Designing a minibinder against a hydrogenase maturation protease

The site on this hydrogenase maturation protease, from the TACK group of archaea, poses a problem of mixed chemistry. Nonpolar side chains lie among hydroxyl groups, histidines and charges, so a binder must cover the greasy patches without stranding polar groups away from water. The candidate is a helical minibinder of 93 residues.

Target: MSKKTAVIGLGNTLMADEGVGVKVVKELKKQALPPNVEVYEAGTPGLFLISLIEGFDKVILVDAVELKGPPGTIYRLSFEEGLFETSSPTSMHEIDAITALKIAKHTGKLPREVVIVGIEPKVVELGEGLSPEVEAAIPKAVKLLLNELKT

Starting binder: SEQEEEDEKFIDYLVDVFSNPWLGIMRRGERVSSEEIRELVGMLSYLSGGLTEEELEESYRLLEGVNEMSEEELRRAFRRVFQIFIRAYRRNQ

Backbone model:
């Protein structure tokens, strides 16, 4: 029985460190991946995220996530275990993604397993390019994703 | 019922999440576009399994004039739109 898995890079590459999710999955695409794995550079899909995730057994979202850790910190969060709150807006696409997942859950379209691989941003403002700390996290995030995909 | 209570709480959440960004746009003197309205209603139709023609027309009518609404008016309009969505979803299961 083959588990169908998607890895989806989120973020706005025109907003400095908010583009890290897209850049991580660009690097992931260069790796040898199992045939049951699809990788998407989705950017900021809003509610269309629901149509991207529908039909997968497992989804891994890669995104900038602000949890007040040091810049470049990598988090592995289960959507169900996380019990995400909307306390303060940190990123528009992060809010949209959590909302999309909650709608998918309420409407029976949520994959059985949803993992969020988050990278702590440093600079979130208009501009291309990642801060050095966040850039340095990319190889580590790719390694974490490759390990995640072995299971 | 417990399901109705859960649906009402979820609708409350959706109202908060969707109202605040649109209110922010309008408070900056910008306008919510008809494309944004069409995208929202279209996605709700998709997620519910399909809104009827009457439900689509009502959803669009409820959001008509959004740029001239008060915060209270916008929240009421969203609440009605999300109620339509949830009822359609439950009907189409």
């Amino acid at each position: 029985m083959s588990k169908k898995t998607a890895v989806i890079g989120l973020g706005n590459t025109l907003m400095a460190d908010e583009g890290v999710g897209v850049k991580v999955v660009k690097e992931l695409k260069k790796q040898a991946l199992p045939p049951n794995v699809e990788v998407y550079e989705a950017g900021t899909p809003g509610l269309f995220l629901i149509s991207l995730i529908e039909g997968f057994d497992k989804v891994i979202l890669v995104d900038a996530v602000e949890l007040k850790g040091p810049p470049g910190t990598i988090y592995r969060l289960s959507f169900e275990e996380g019990l995400f709150e909307t306390s303060s807006p940190t990123s528009m696409h992060e809010i949209d993604a959590i909302t999309a997942l909650k709608i998918a859950k309420h409407t029976g379209k949520l994959p059985r397993e949803v993992v969020i691989v988050g990278i702590e941003p440093k600079v979130v403002e208009l501009g291309e390019g990642l801060s050095p700390e966040v850039e340095a996290a990319i190889p580590k995030a790719v390694k974490l994703l490759l390990n995640e995909l072995k299971t | 019922s417990e399901q109705e209570e859960e649906d009402e709480k979820f609708i409350d959440y959706l109202v908060d999440v969707f109202s605040n960004p649109w209110l922010g746009i309008m408070r900056r003197g910008e306008r919510v576009s008809s494309e944004e309205i069409r995208e929202l209603v279209g996605m709700l139709s998709y997620l519910s399994g399909g809104l009827t023609e009457e439900e689509l027309e009502e959803s669009y009518r409820l959001l008509e004039g959004v740029n001239e609404m008060s915060e209270e008016e916008l929240r009421r309009a969203f609440r009605r739109v999300f109620q339509i969505f949830i009822r359609a979803y439950r009907r189409n299961q």

Nothing here is measured: the structures are computed, and each effect on binding is a judgement drawn from how a prediction rates the interface.

At the start, the binder's first helix lies along target Thr99, Lys102, Ile103 and His106. Its second helix meets the stretch from target Leu47 to Glu54, and its fourth reaches target Thr107. Each step is made on, and compared with, the best design so far, called the reference.

Step 1. What follows from changing binder Leu47 to Gln, in the second helix? Result: The variant is expected to be a weaker binder, and the starting design remains the reference. The leucine rests against target Ile50, Ile103 and Lys109, whereas the glutamine variant cannot be placed reliably on the target. A polar amide probably gets too little in return for leaving water to sit between isoleucines.

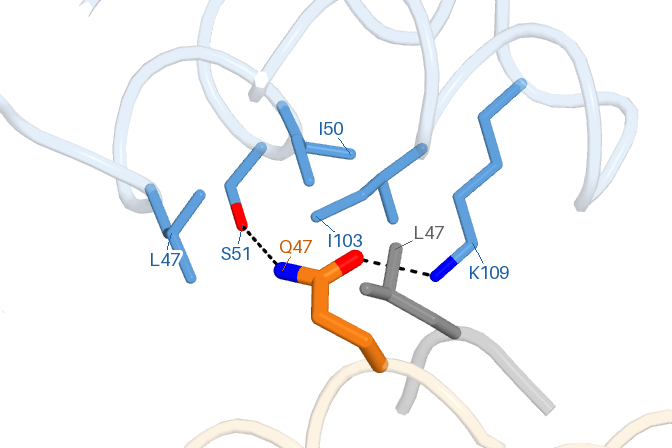
Binder Leu47 to Gln near target Ile50, Ile103 and Lys109, with the old side chain gray, the new one orange and target residues blue. Only one of the repeated predictions is pictured each time, with dashes for its possible hydrogen bonds; only those that persist from model to model count as bonds in the text.

Step 2. How does the design respond to Leu14 to Val, in the binder's first helix? Result: Predicted affinity decreases, and leucine stays. Leu14 lies against target Ile103, and with valine the binding arrangement becomes uncertain. Valine is also nonpolar, but it is shorter and less suited to a helix, so the cost may lie in reach or in local stability.

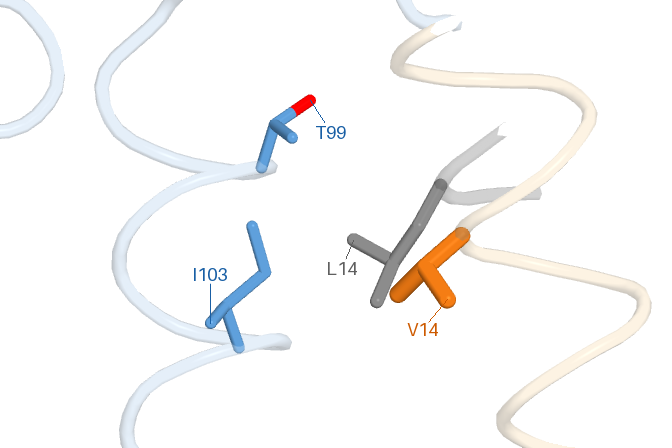
Binder Leu14 to Val, with target Thr99 and Ile103.

Step 3. What is the joint effect of binder Lys9 to Glu, in the first helix, and Tyr89 to His, in the fourth? Result: The pair gives a predicted gain, and both substitutions enter the reference. Neither residue at position 9 has a lasting contact with the target. Tyr89 leans on target Thr107 and hydrogen-bonds to its backbone, while histidine keeps only the packing. These contacts do not explain the gain, and neither substitution can be credited alone.

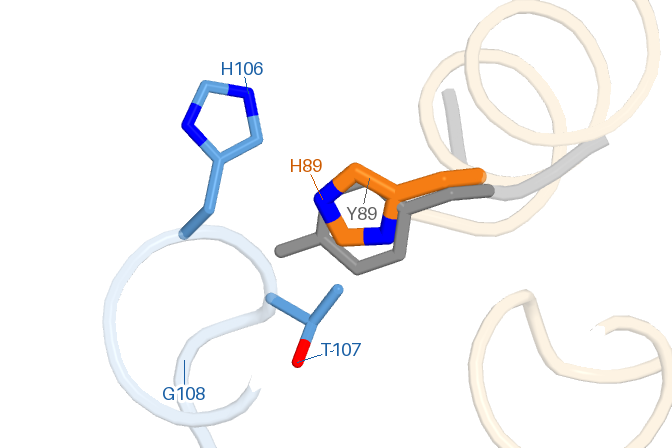
Binder Tyr89 to His, with target His106, Thr107 and Gly108.

Step 4. What does Phe85 to Tyr do in the binder's fourth helix? Result: It brings a large predicted loss and is dropped. Phe85 sits against target Thr107, but the tyrosine variant has no dependable binding position. The only addition is a hydroxyl, which suggests that the tip of the ring lacks either room or a hydrogen-bonding partner.

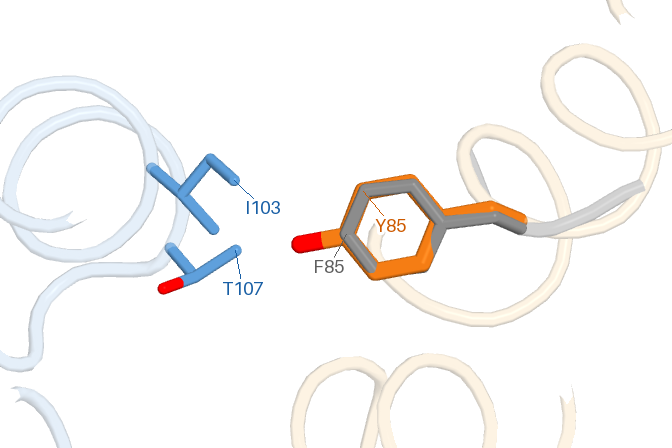
Binder Phe85 to Tyr, with the variant laid onto the earlier design's pose beside target Ile103 and Thr107.

Step 5. How does binder Arg90 to Met, near the end of the chain, compare? Result: It is predicted to impair binding, so arginine is retained. Arg90 only grazes target His106, and methionine makes no consistent contact. So faint an interaction explains little, although a charged side chain may suit this peripheral position better than a greasy one.

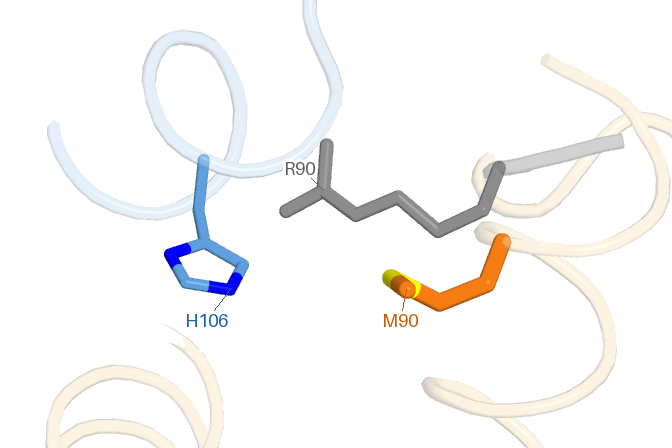
Binder Arg90 to Met, with target His106.

Step 6. What happens with Tyr13 to Lys, in the binder's first helix? Result: This variant is expected to be a much weaker binder and is set aside. The tyrosine hydrogen-bonds to target Thr99 and lies across both Thr99 and Lys102. With lysine, no trustworthy complex emerges. Losing the broad ring and putting a positive charge near target Lys102 could both contribute.

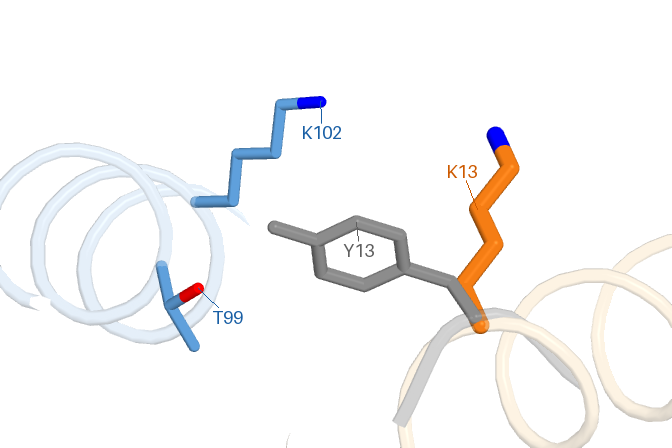
Binder Tyr13 to Lys, with the variant laid onto the earlier design's pose beside target Thr99 and Lys102.

Step 7. What comes of Pro21 to Asn, farther along the same binder helix? Result: Predicted affinity increases greatly, and the variant becomes the reference. Proline makes no regular contact with the target, whereas asparagine settles against His93 in a target loop. Its small polar side chain plausibly suits that loop. Replacing proline also restores a backbone NH, which may help the helix adjust its shape.

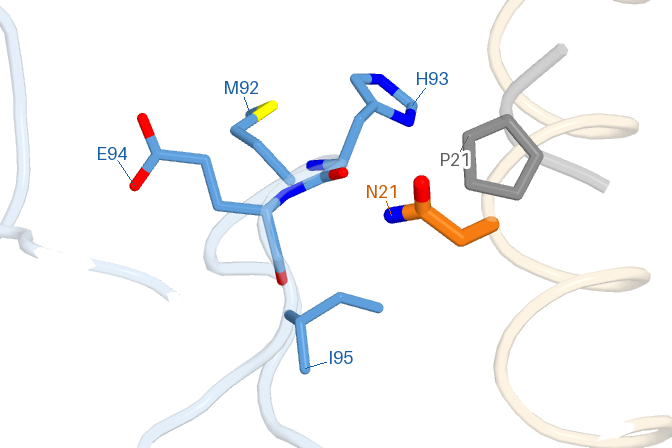
Binder Pro21 to Asn, with target Met92, His93, Glu94 and Ile95.

Step 8. What is the effect of Leu40 to Ile, in the binder's second helix? Result: The substitution is predicted to be neutral, and the reference keeps leucine. Leu40 just brushes target Leu47, and isoleucine has no persistent contact. Swapping nonpolar isomers apparently matters little at this edge of the interface.

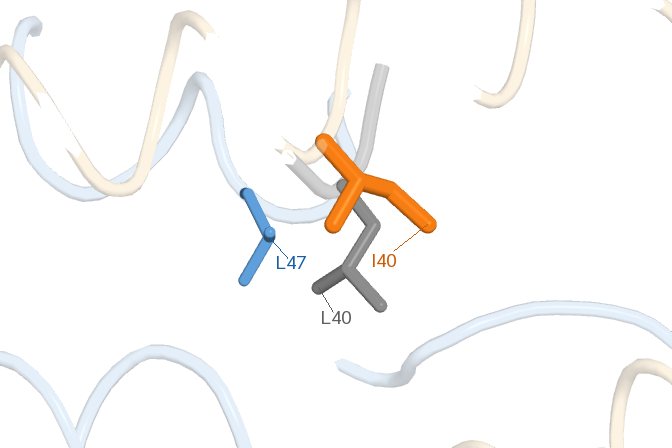
Binder Leu40 to Ile, with target Leu47.

Step 9. How do Phe18 to Leu and Arg28 to Lys, both in the binder's first helix, fare together? Result: The combination is predicted to be deleterious, and neither is kept. Phe18 spans target Leu47 and Ile95, but leucine reaches only Ile95. Lys28 meets target Met92, where arginine has no settled contact, and binder Phe10 loses touch with target Lys102. Reduced nonpolar coverage at position 18 is a reasonable explanation, though the two effects are not separated.

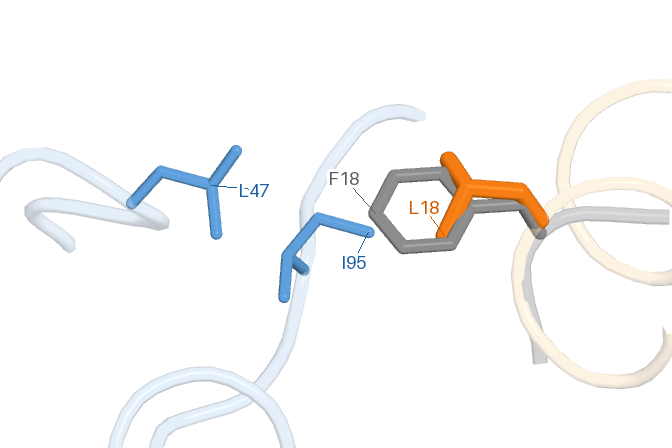
Binder Phe18 to Leu, with target Leu47 and Ile95.

Step 10. What if binder Phe10 to Tyr, in the first helix, accompanies Tyr46 to Trp, in the second? Result: Predicted affinity decreases sharply, and the reference stands. Phe10 covers target Lys102, Ile103 and His106, while tyrosine retains only His106. Tyr46 rests on target Ser51 and hydrogen-bonds to Glu54. Tryptophan spreads over target Ile50, Ser51, Glu54 and Lys109 but lacks that bond. The binder also shifts: its Asn21 now meets target Pro89 and Ser91, bonding to the Ser91 backbone, while its Asp7 loses a hydrogen bond to target His106. The new contacts evidently do not compensate, and either larger side chain could cause the displacement.

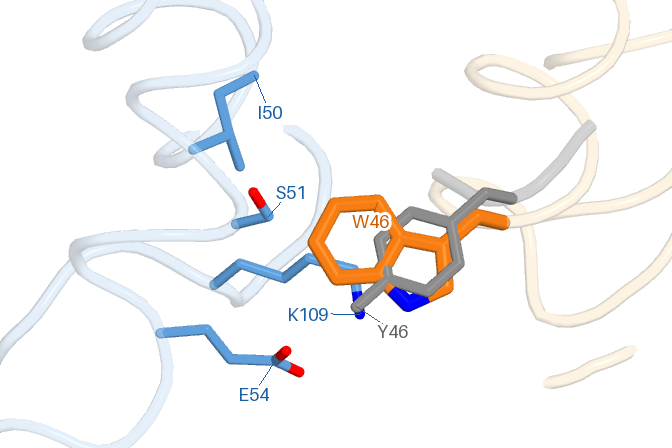
Binder Tyr46 to Trp, with target Ile50, Ser51, Glu54 and Lys109.

Step 11. What is the outcome when binder Phe10 to Tyr is paired with Phe18 to Ile? Result: There is a large predicted loss, and both phenylalanines stay. In the reference, Phe10 covers target Lys102, Ile103 and His106, and Phe18 covers Leu47 and Ile95. The variant yields no credible placement. Tyr10 is shared with step 10, which casts suspicion on its hydroxyl, but removing the ring at position 18 could also be responsible.

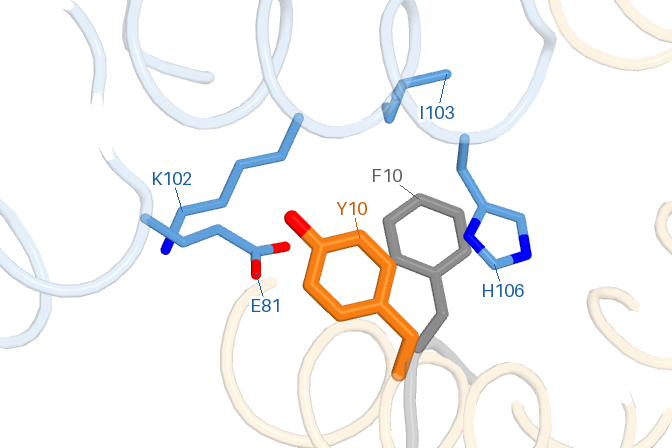
Binder Phe10 to Tyr, with the variant laid onto the earlier design's pose beside target Lys102, Ile103 and His106.

Step 12. How does Leu47 to Ile change matters in the binder's second helix? Result: It is predicted to improve binding and is carried into the reference. By this stage the leucine contacts target Ile50 and Lys109. Isoleucine keeps these and also reaches Ile103 and Thr107. Unlike the glutamine of step 1, it preserves nonpolar character, and its branch nearer the backbone seems to fit this hollow better.

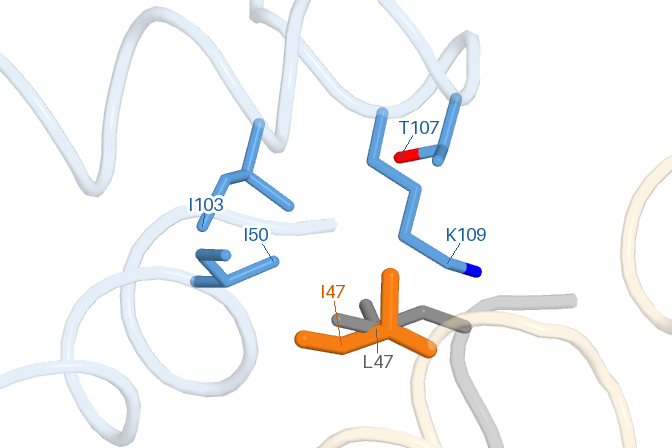
Binder Leu47 to Ile, with target Ile50, Ile103, Thr107 and Lys109.

Step 13. What does Asn21 to Met do in the binder's first helix? Result: Predicted affinity decreases, so asparagine remains. In the current reference, Asn21 hydrogen-bonds to the backbone of target Glu94. Methionine lies against target Met92 instead. Binder Ile25 also loses its contact with Met92, and binder Glu36 its hydrogen bond and packing with target His93. Neither proline nor methionine offers a side-chain amide, which may be what holds this loop against the binder.

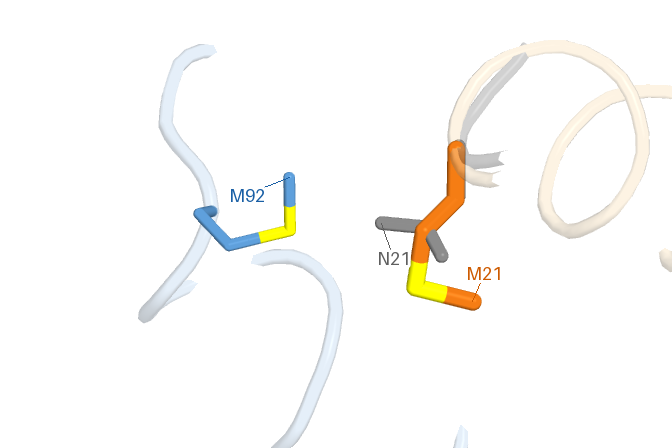
Binder Asn21 to Met near target Met92, with the old binder laid onto the new pose.

Step 14. What follows from Asp7 to Leu, near the start of the binder? Result: The substitution is predicted to be deleterious and is not adopted. Asp7 hydrogen-bonds to target His106, while leucine finds no stable contact. Although similar in shape, leucine cannot accept a hydrogen bond, which probably accounts for the difference.

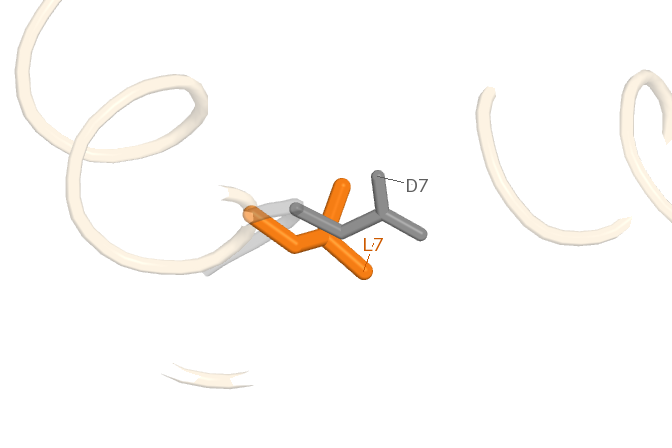
Binder Asp7 to Leu, with the old binder laid onto the new pose and no target residue close enough to be drawn.

Step 15. How does Tyr13 to Phe compare, in the binder's first helix? Result: Predicted affinity is about the same, and the reference retains tyrosine. Phenylalanine gives up the hydrogen bond to target Thr99, but still lies across Thr99 and Lys102 and also touches Thr86. Taken with the lysine of step 6, this suggests that the ring matters more than its hydroxyl.

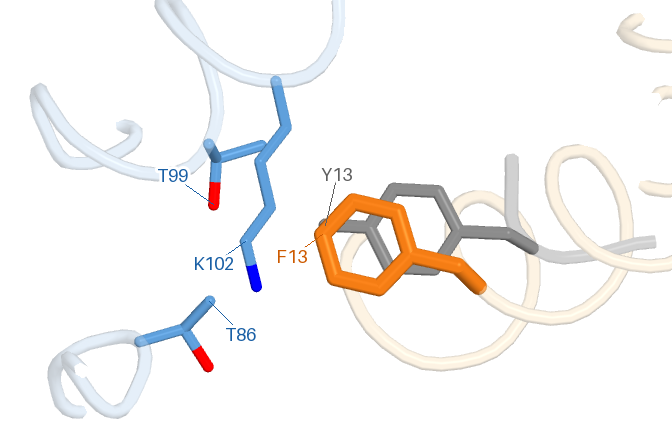
Binder Tyr13 to Phe, with target Thr86, Thr99 and Lys102.

Step 16. What do binder Phe10 to Thr and His89 to Leu do in combination? Result: The variant is expected to be a far weaker binder, and the reference is unchanged. Phe10 covers target Lys102, Ile103 and His106, and His89 rests on Thr107. With both replaced, the binder's position is unresolved. Threonine is probably too small to stand in for the phenyl ring, but a contribution from Leu89 cannot be excluded.

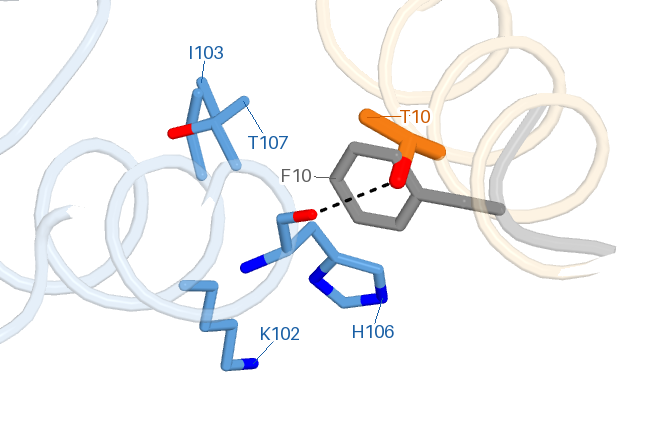
Binder Phe10 to Thr, with target Lys102, Ile103, His106 and Thr107.

The best design overall is the one from step 12, carrying Lys9 to Glu, Pro21 to Asn, Leu47 to Ile and Tyr89 to His. Its interface is confidently modelled, and it is expected to be a much stronger binder than the start.

Final binder: SEQEEEDEEFIDYLVDVFSNNWLGIMRRGERVSSEEIRELVGMLSYISGGLTEEELEESYRLLEGVNEMSEEELRRAFRRVFQIFIRAHRRNQ

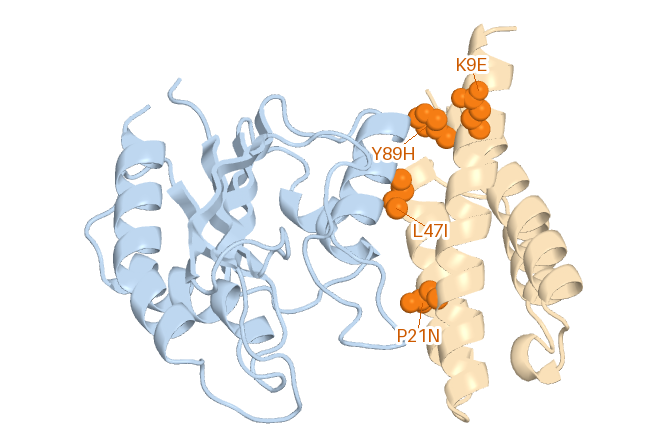
The final complex, with the target pale blue, the binder pale orange and the side chains that differ from the start as orange spheres.

For this target, the predictions favor a closely fitted nonpolar center. Binder Leu14 meets target Ile103, Ile47 sits between target Ile50 and Ile103, and Phe85 lies on target Thr107. Binder position 13 calls for an aromatic ring over target Thr99 and Lys102, with Tyr and Phe about equal. Phenylalanine also looks preferable at binder positions 10 and 18, although these change only alongside other substitutions.

Around that center, the predictions favor polar partners: binder Asn21 for the target Glu94 backbone and binder Asp7 for target His106. The best design also pairs its Glu36 with target His93 and its Tyr46 with target Glu54, keeps Arg90, and carries Glu9 and His89, whose predicted benefit is seen only jointly.

The predictions argue against glutamine at binder position 47, valine at 14, lysine at 13, a hydroxyl on the ring at 85, and nonpolar replacements for Asp7, Asn21 or Arg90.